The starting design is a nanobody (VHH) against a chordate P2X purinoceptor 7-like protein, possibly a single domain of it.

Target sequence: MDWCTCGNCVDHRKVKENVCCREQMRVCERREKEPGIDCITQHHGSPQVCLAVDVLETAYFAYRDHYGVTFGNDWKRYTAYRQFVRWCYEFLGKKNRVTLPSCTVAAIRNHFPSPDYTGFREADD

Starting nanobody: EVQLVESGGGLVQAGESLRLSCAASGSISGIVLMGWYRQPPGKQREGVAAINRRGEISYAESVKGRFAISKANAKNTVYLQMNSLRPEDTAVYYCKVSIKRYDYWGQGTQVTVSS

All structures here are computed, and whether an edit helps or harms binding is a prediction that no experiment has checked. Numbering runs sequentially along each chain, without an antibody scheme.

The nanobody sits against a helical stretch of the target. Its L33 and N52 pack on target E23, with which R53 forms a salt bridge, while its A50 and S58 lie against target M25. In CDR3, K96 and D103 face a charged patch formed by the target's R22, R31 and E32. All edits are to the nanobody, and this design begins as the current lead.

## Step 1: Position 33

Q: What does L33V do in CDR1?

A: Predicted binding is much weaker. Leucine packs on target E23, whereas the valine variant cannot be placed reliably. The shorter side chain may fail to span the gap.

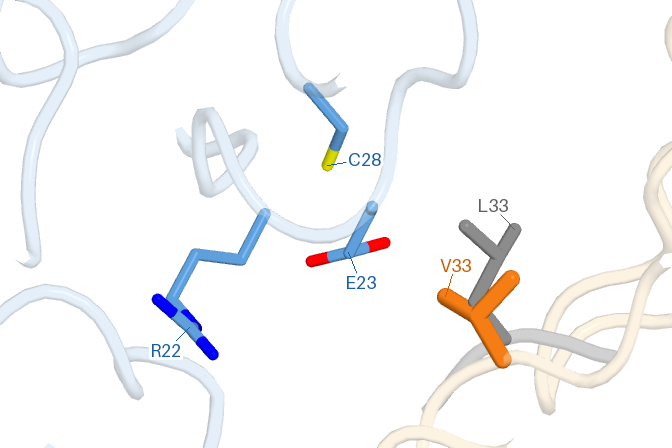
L33V near R22, E23 and C28, with the old side chain gray, the new one orange and target residues blue. In every panel, a dashed line is a polar contact in that particular model; a bond that most other predictions lack is treated as absent in the text.

## Step 2: CDR1 and CDR2

Q: How does L33I/N52V/R54H fare?

A: It brings a large predicted loss. The edits disturb two contacts with target E23 and R54's hydrogen bond to the backbone of target N18. No dependable pose emerges, and the blame cannot be divided.

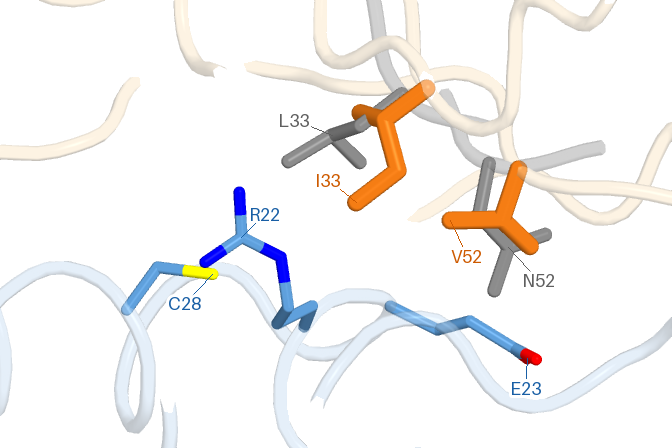
L33I and N52V with target R22, E23 and C28.

## Step 3: An aromatic ring

Q: What about L33Y?

A: Predicted binding is essentially unchanged, so leucine stays. Tyrosine keeps the packing on target E23 and reaches M25, while the nanobody's V32 settles against target T5. There seems to be room for a ring, but the extra contacts bring no clear benefit.

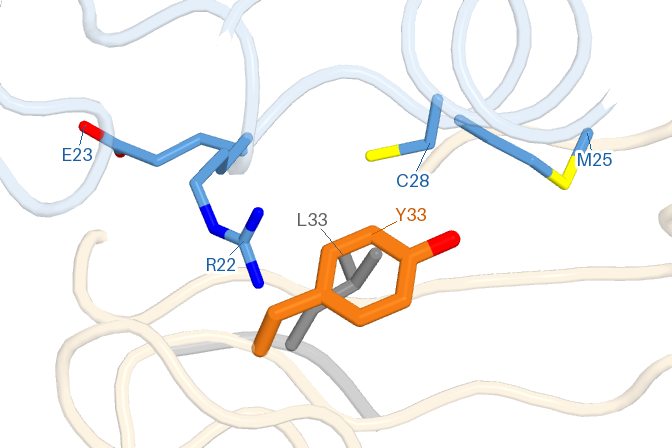
L33Y among target R22, E23, M25 and C28.

## Step 4: Lysine to arginine

Q: Does K100R in CDR3 matter?

A: Predicted binding holds level, and the edit is not kept. Both side chains are positive and only graze target T5 and R22. The nanobody's Y37 gains a hydrogen bond to target E32, and R101 a salt bridge to target D38, without shifting the outcome.

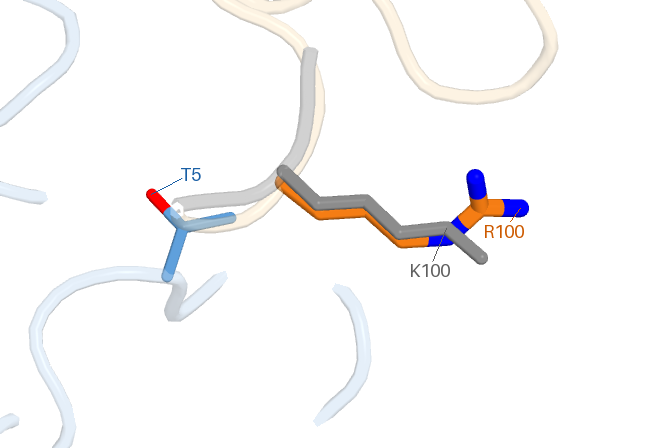
K100R beside target T5.

## Step 5: CDR2 and CDR3

Q: What follows from E56Q/I99T?

A: The variant is expected to be a much weaker binder. Neither original residue touches the target consistently, and the new pose is uncertain, so contacts do not explain the result.

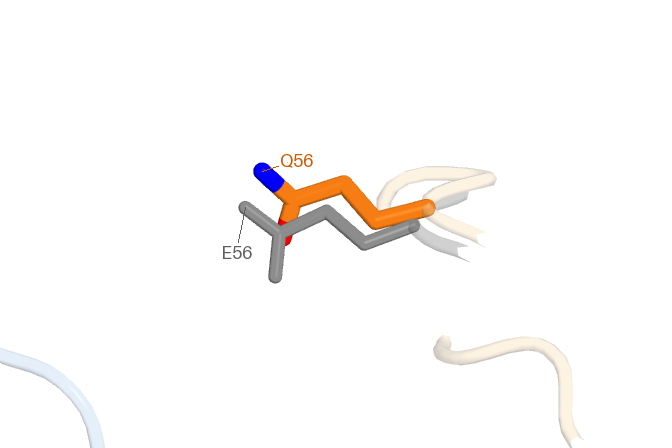
E56Q laid onto the earlier design's pose, with no target residue close enough to draw.

## Step 6: Three larger or aromatic residues

Q: How does A50R/R54H/R101W compare?

A: It is predicted to diminish binding sharply, and has no settled pose. In the current lead, A50 packs on target M25, R54 bonds to target N18, and R101 makes a backbone hydrogen bond with target R22. Arginine may crowd alanine's place, though no edit is isolated.

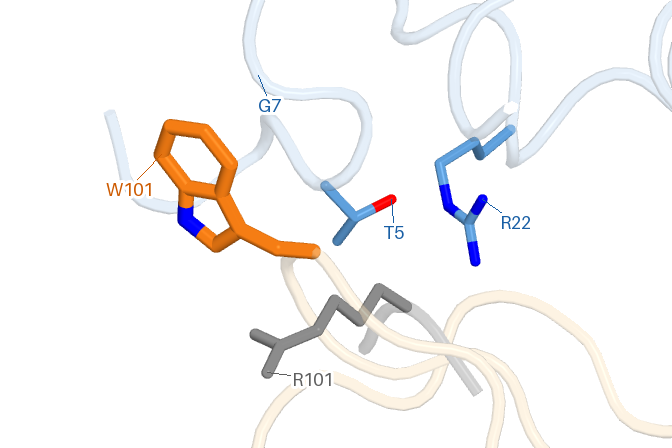
R101W with target T5, G7 and R22.

## Step 7: Positions 32 and 102

Q: What happens with V32R/Y102F?

A: Predicted binding is weaker. Both original residues brush target R22, and V32 also brushes T5. A new positive charge near R22 could be repelled, but the variant's placement is too uncertain to tell.

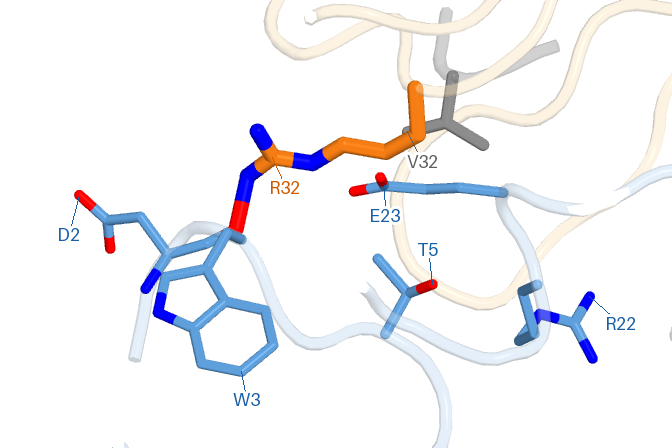
V32R near target D2, W3, T5, R22 and E23.

## Step 8: Proline and tyrosine

Q: And A50P/R54Y in CDR2?

A: The predicted loss is large, with no trustworthy pose. Proline could distort the backbone where A50 meets target M25. Tyrosine removes the charged, flexible side chain that lies by target N18. Either might be responsible.

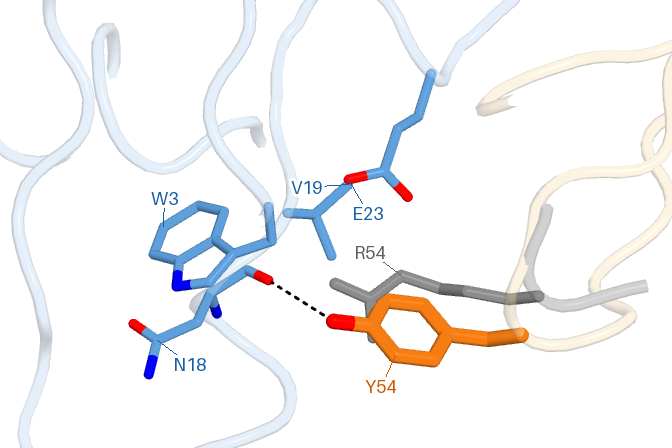
R54Y with target W3, N18, V19 and E23.

## Step 9: Two asparagines

Q: What does R54N/K96N do?

A: This is expected to be a far weaker binder, and its pose is unresolved. Two long, positive side chains become short and neutral, putting at risk R54's bond to target N18 and ruling out K96's salt bridge to target E32.

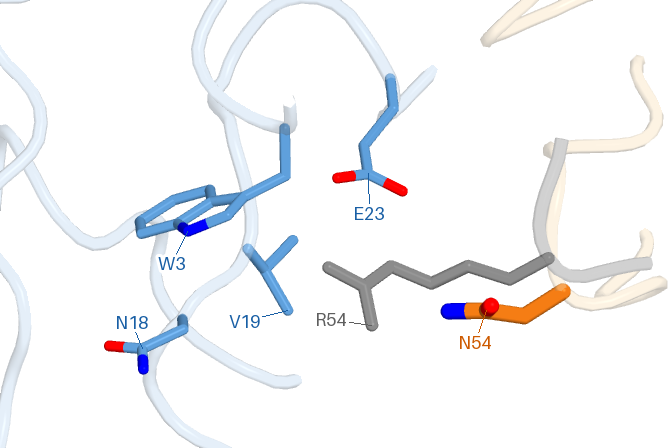
R54N near target W3, N18, V19 and E23.

## Step 10: Positions 30, 56 and 58

Q: How does G30S/E56Q/S58I fare?

A: It is predicted to diminish binding. Of the three original residues, only S58 has a steady contact, on target M25. Isoleucine may be too bulky there, but the pose is unclear and the edits are not separated.

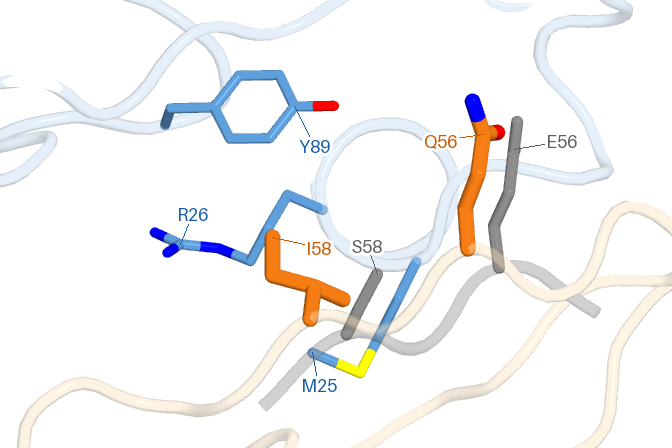
S58I and E56Q with target M25, R26 and Y89.

## Step 11: Position 52

Q: What is the effect of N52K?

A: Predicted binding is far weaker. Asparagine packs on target E23, so lysine might seem a natural charge partner, yet the variant finds no convincing pose. The site may be too tight for a long side chain.

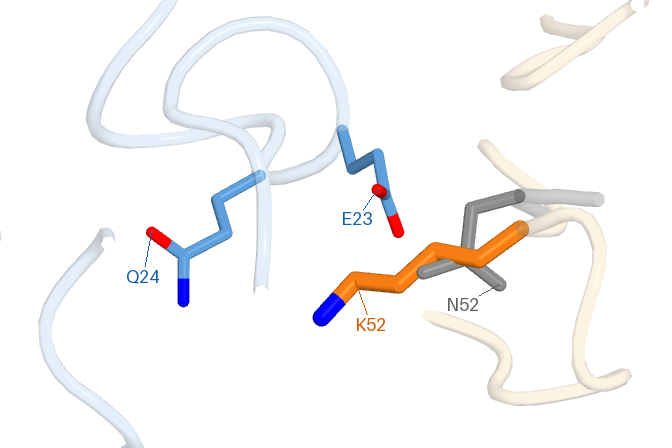
N52K beside target E23 and Q24.

## Step 12: Positions 54 and 103

Q: Where does R54Y/D103T land?

A: It gives a large predicted loss and no reliable placement. Besides replacing the arginine that bonds to target N18, it removes D103's salt bridges to target R22 and R31. Their separate costs are unknown.

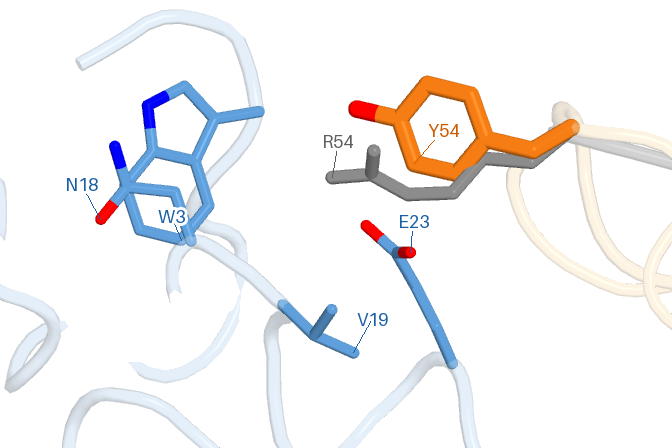
R54Y facing target W3, N18, V19 and E23.

## Step 13: Position 96

Q: What does K96N do by itself?

A: It is predicted to diminish binding greatly, leaving the pose in doubt. Lysine's salt bridge to target E32 apparently outweighs its closeness to the like-charged target R31. This edit alone could account for step 9.

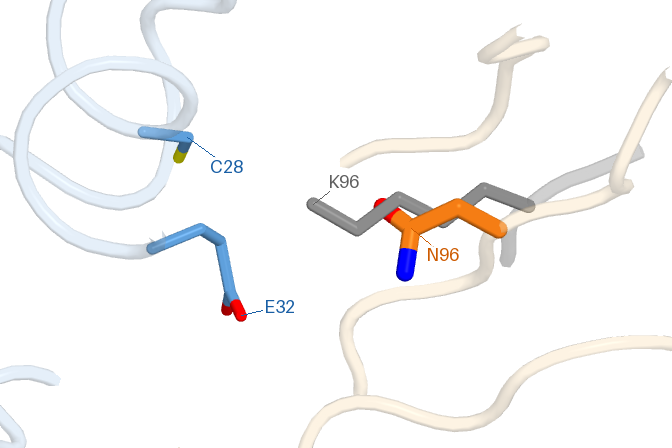
K96N with target C28 and E32.

## Step 14: CDR1 and CDR3

Q: How about L33N/K100R/R101S?

A: Predicted binding is much weaker, and the complex is poorly defined. K100R was neutral alone, so suspicion falls on replacing L33, which packs on target E23, or R101, which bonds with target R22.

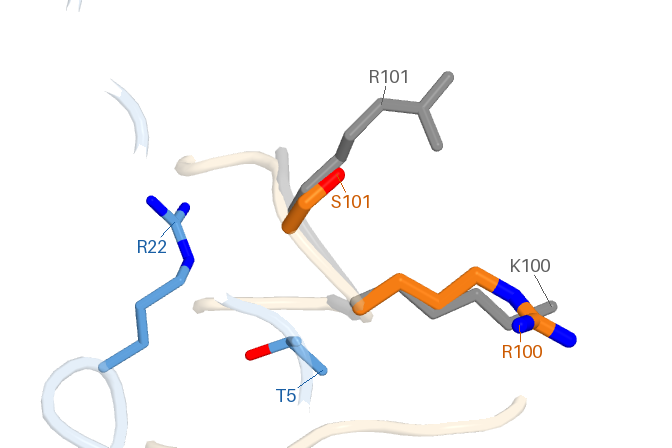
R101S and K100R laid onto the earlier design's pose, near target T5 and R22.

## Step 15: Positions 33 and 102

Q: What comes of L33R/Y102Q?

A: A large predicted loss results, without a credible pose. Y102 only skims target R22, so the likelier cause is a charge replacing leucine's nonpolar packing on target E23, though that is not tested alone.

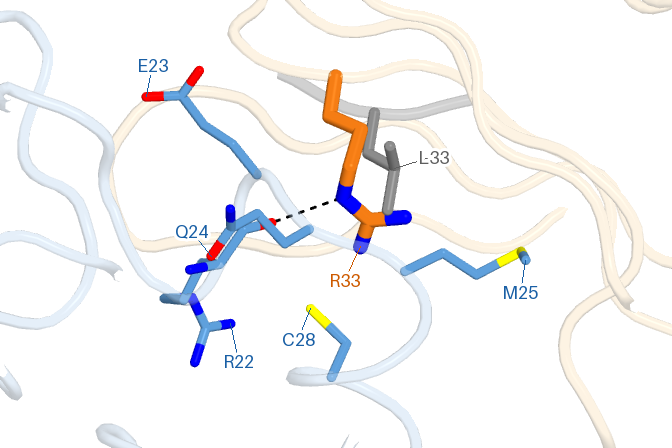
L33R among target R22, E23, Q24, M25 and C28.

## Step 16: Three polar swaps

Q: What does N52S/S58T/D103N do?

A: It is expected to be a stronger binder and becomes the current lead. S52 and T58 keep the packing on target E23 and M25. N103 gives up the salt bridges to target R22 and R31, but hydrogen-bonds to E32, whose charge the aspartate shared. Relieving that repulsion may help, although no edit can claim the credit alone.

In the framework, Y37 now packs on target M25 and bonds to E29, which loses its bond with the nanobody's G47.

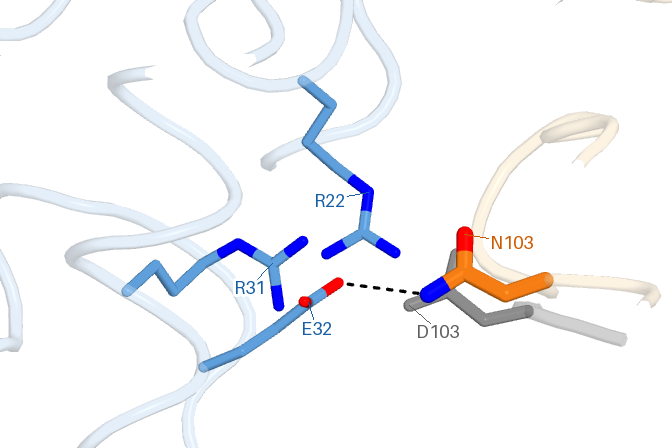
D103N with target R22, R31 and E32.

## Step 17: Positions 33, 53 and 54

Q: How does L33F/R53A/R54P compare?

A: Predicted binding is far weaker, with no secure pose. In the current lead, L33 packs on target E23 and M25, R53 packs on target W3 and salt-bridges to E23, and R54 rests on target V19. Since tyrosine was tolerated at 33, losing both arginines is the likelier cause.

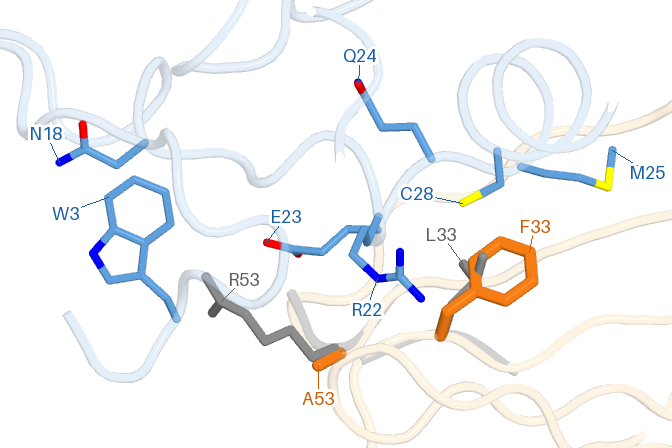
L33F and R53A laid onto the earlier design's pose, near target W3, R22, E23 and M25.

## Step 18: Two nonpolar residues

Q: What happens with E56V/K100M?

A: The pair is predicted to boost binding and is carried forward. E56 hardly touched the target, whereas V56 packs on target E23. M100 makes a backbone hydrogen bond with target R22. Each edit removes a charge near a like-charged target residue, which may explain their joint effect.

Neighbors rearrange too: S52 bonds to target E23, V32 packs on target R22, and R54 takes over target W3 as R53 releases both W3 and E23.

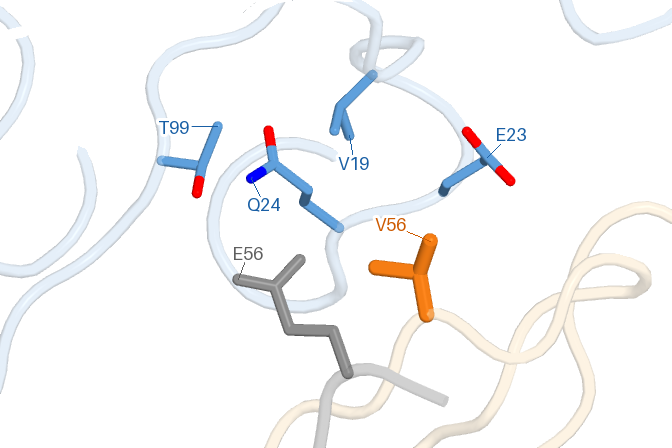
E56V with target V19, E23, Q24 and T99.

## Step 19: Position 58

Q: What does reverting with T58S do?

A: It yields a predicted gain and is kept. Serine still packs on target M25 and adds a hydrogen bond to its backbone. Losing the methyl group may let the hydroxyl approach, suggesting that threonine did not drive the gain in step 16.

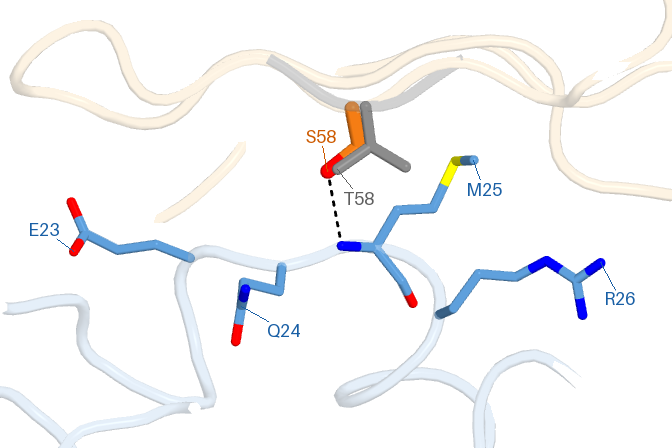
T58S beside target E23, Q24, M25 and R26.

## What the target wants

The best design carries N52S/E56V/K100M/D103N. It is expected to be a much stronger binder than the start, with moderate confidence in its modelled interface.

Final nanobody: EVQLVESGGGLVQAGESLRLSCAASGSISGIVLMGWYRQPPGKQREGVAAISRRGVISYAESVKGRFAISKANAKNTVYLQMNSLRPEDTAVYYCKVSIMRYNYWGQGTQVTVSS

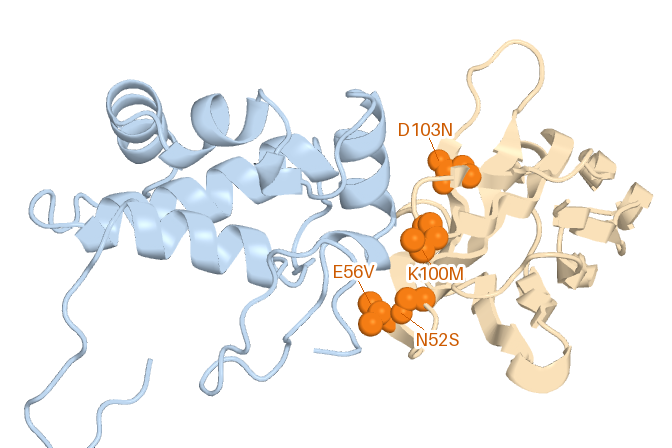
The final complex, with the target pale blue, the nanobody pale orange and side chains that differ from the start as orange spheres.

The predictions favor surrounding target E23 with leucine at nanobody position 33 (tyrosine is tolerated), a small hydrogen-bonding serine at 52, and valine at 56. Against target M25, they favor small residues, A50 and S58. At target E32, they favor the positive K96 alongside a neutral, polar N103, and near target R22, an uncharged M100. Support for 52, 56, 100 and 103 comes from combined edits.

The nanobody's arginines also appear worth keeping, though none was replaced alone. R54 ends up salt-bridged to target E23 and touching W3 and N18, R53 bonds to the backbone of target D2, and R101 pairs with target D38. The clearest things to avoid are valine at 33, lysine at 52 and asparagine at 96, each a large predicted loss by itself.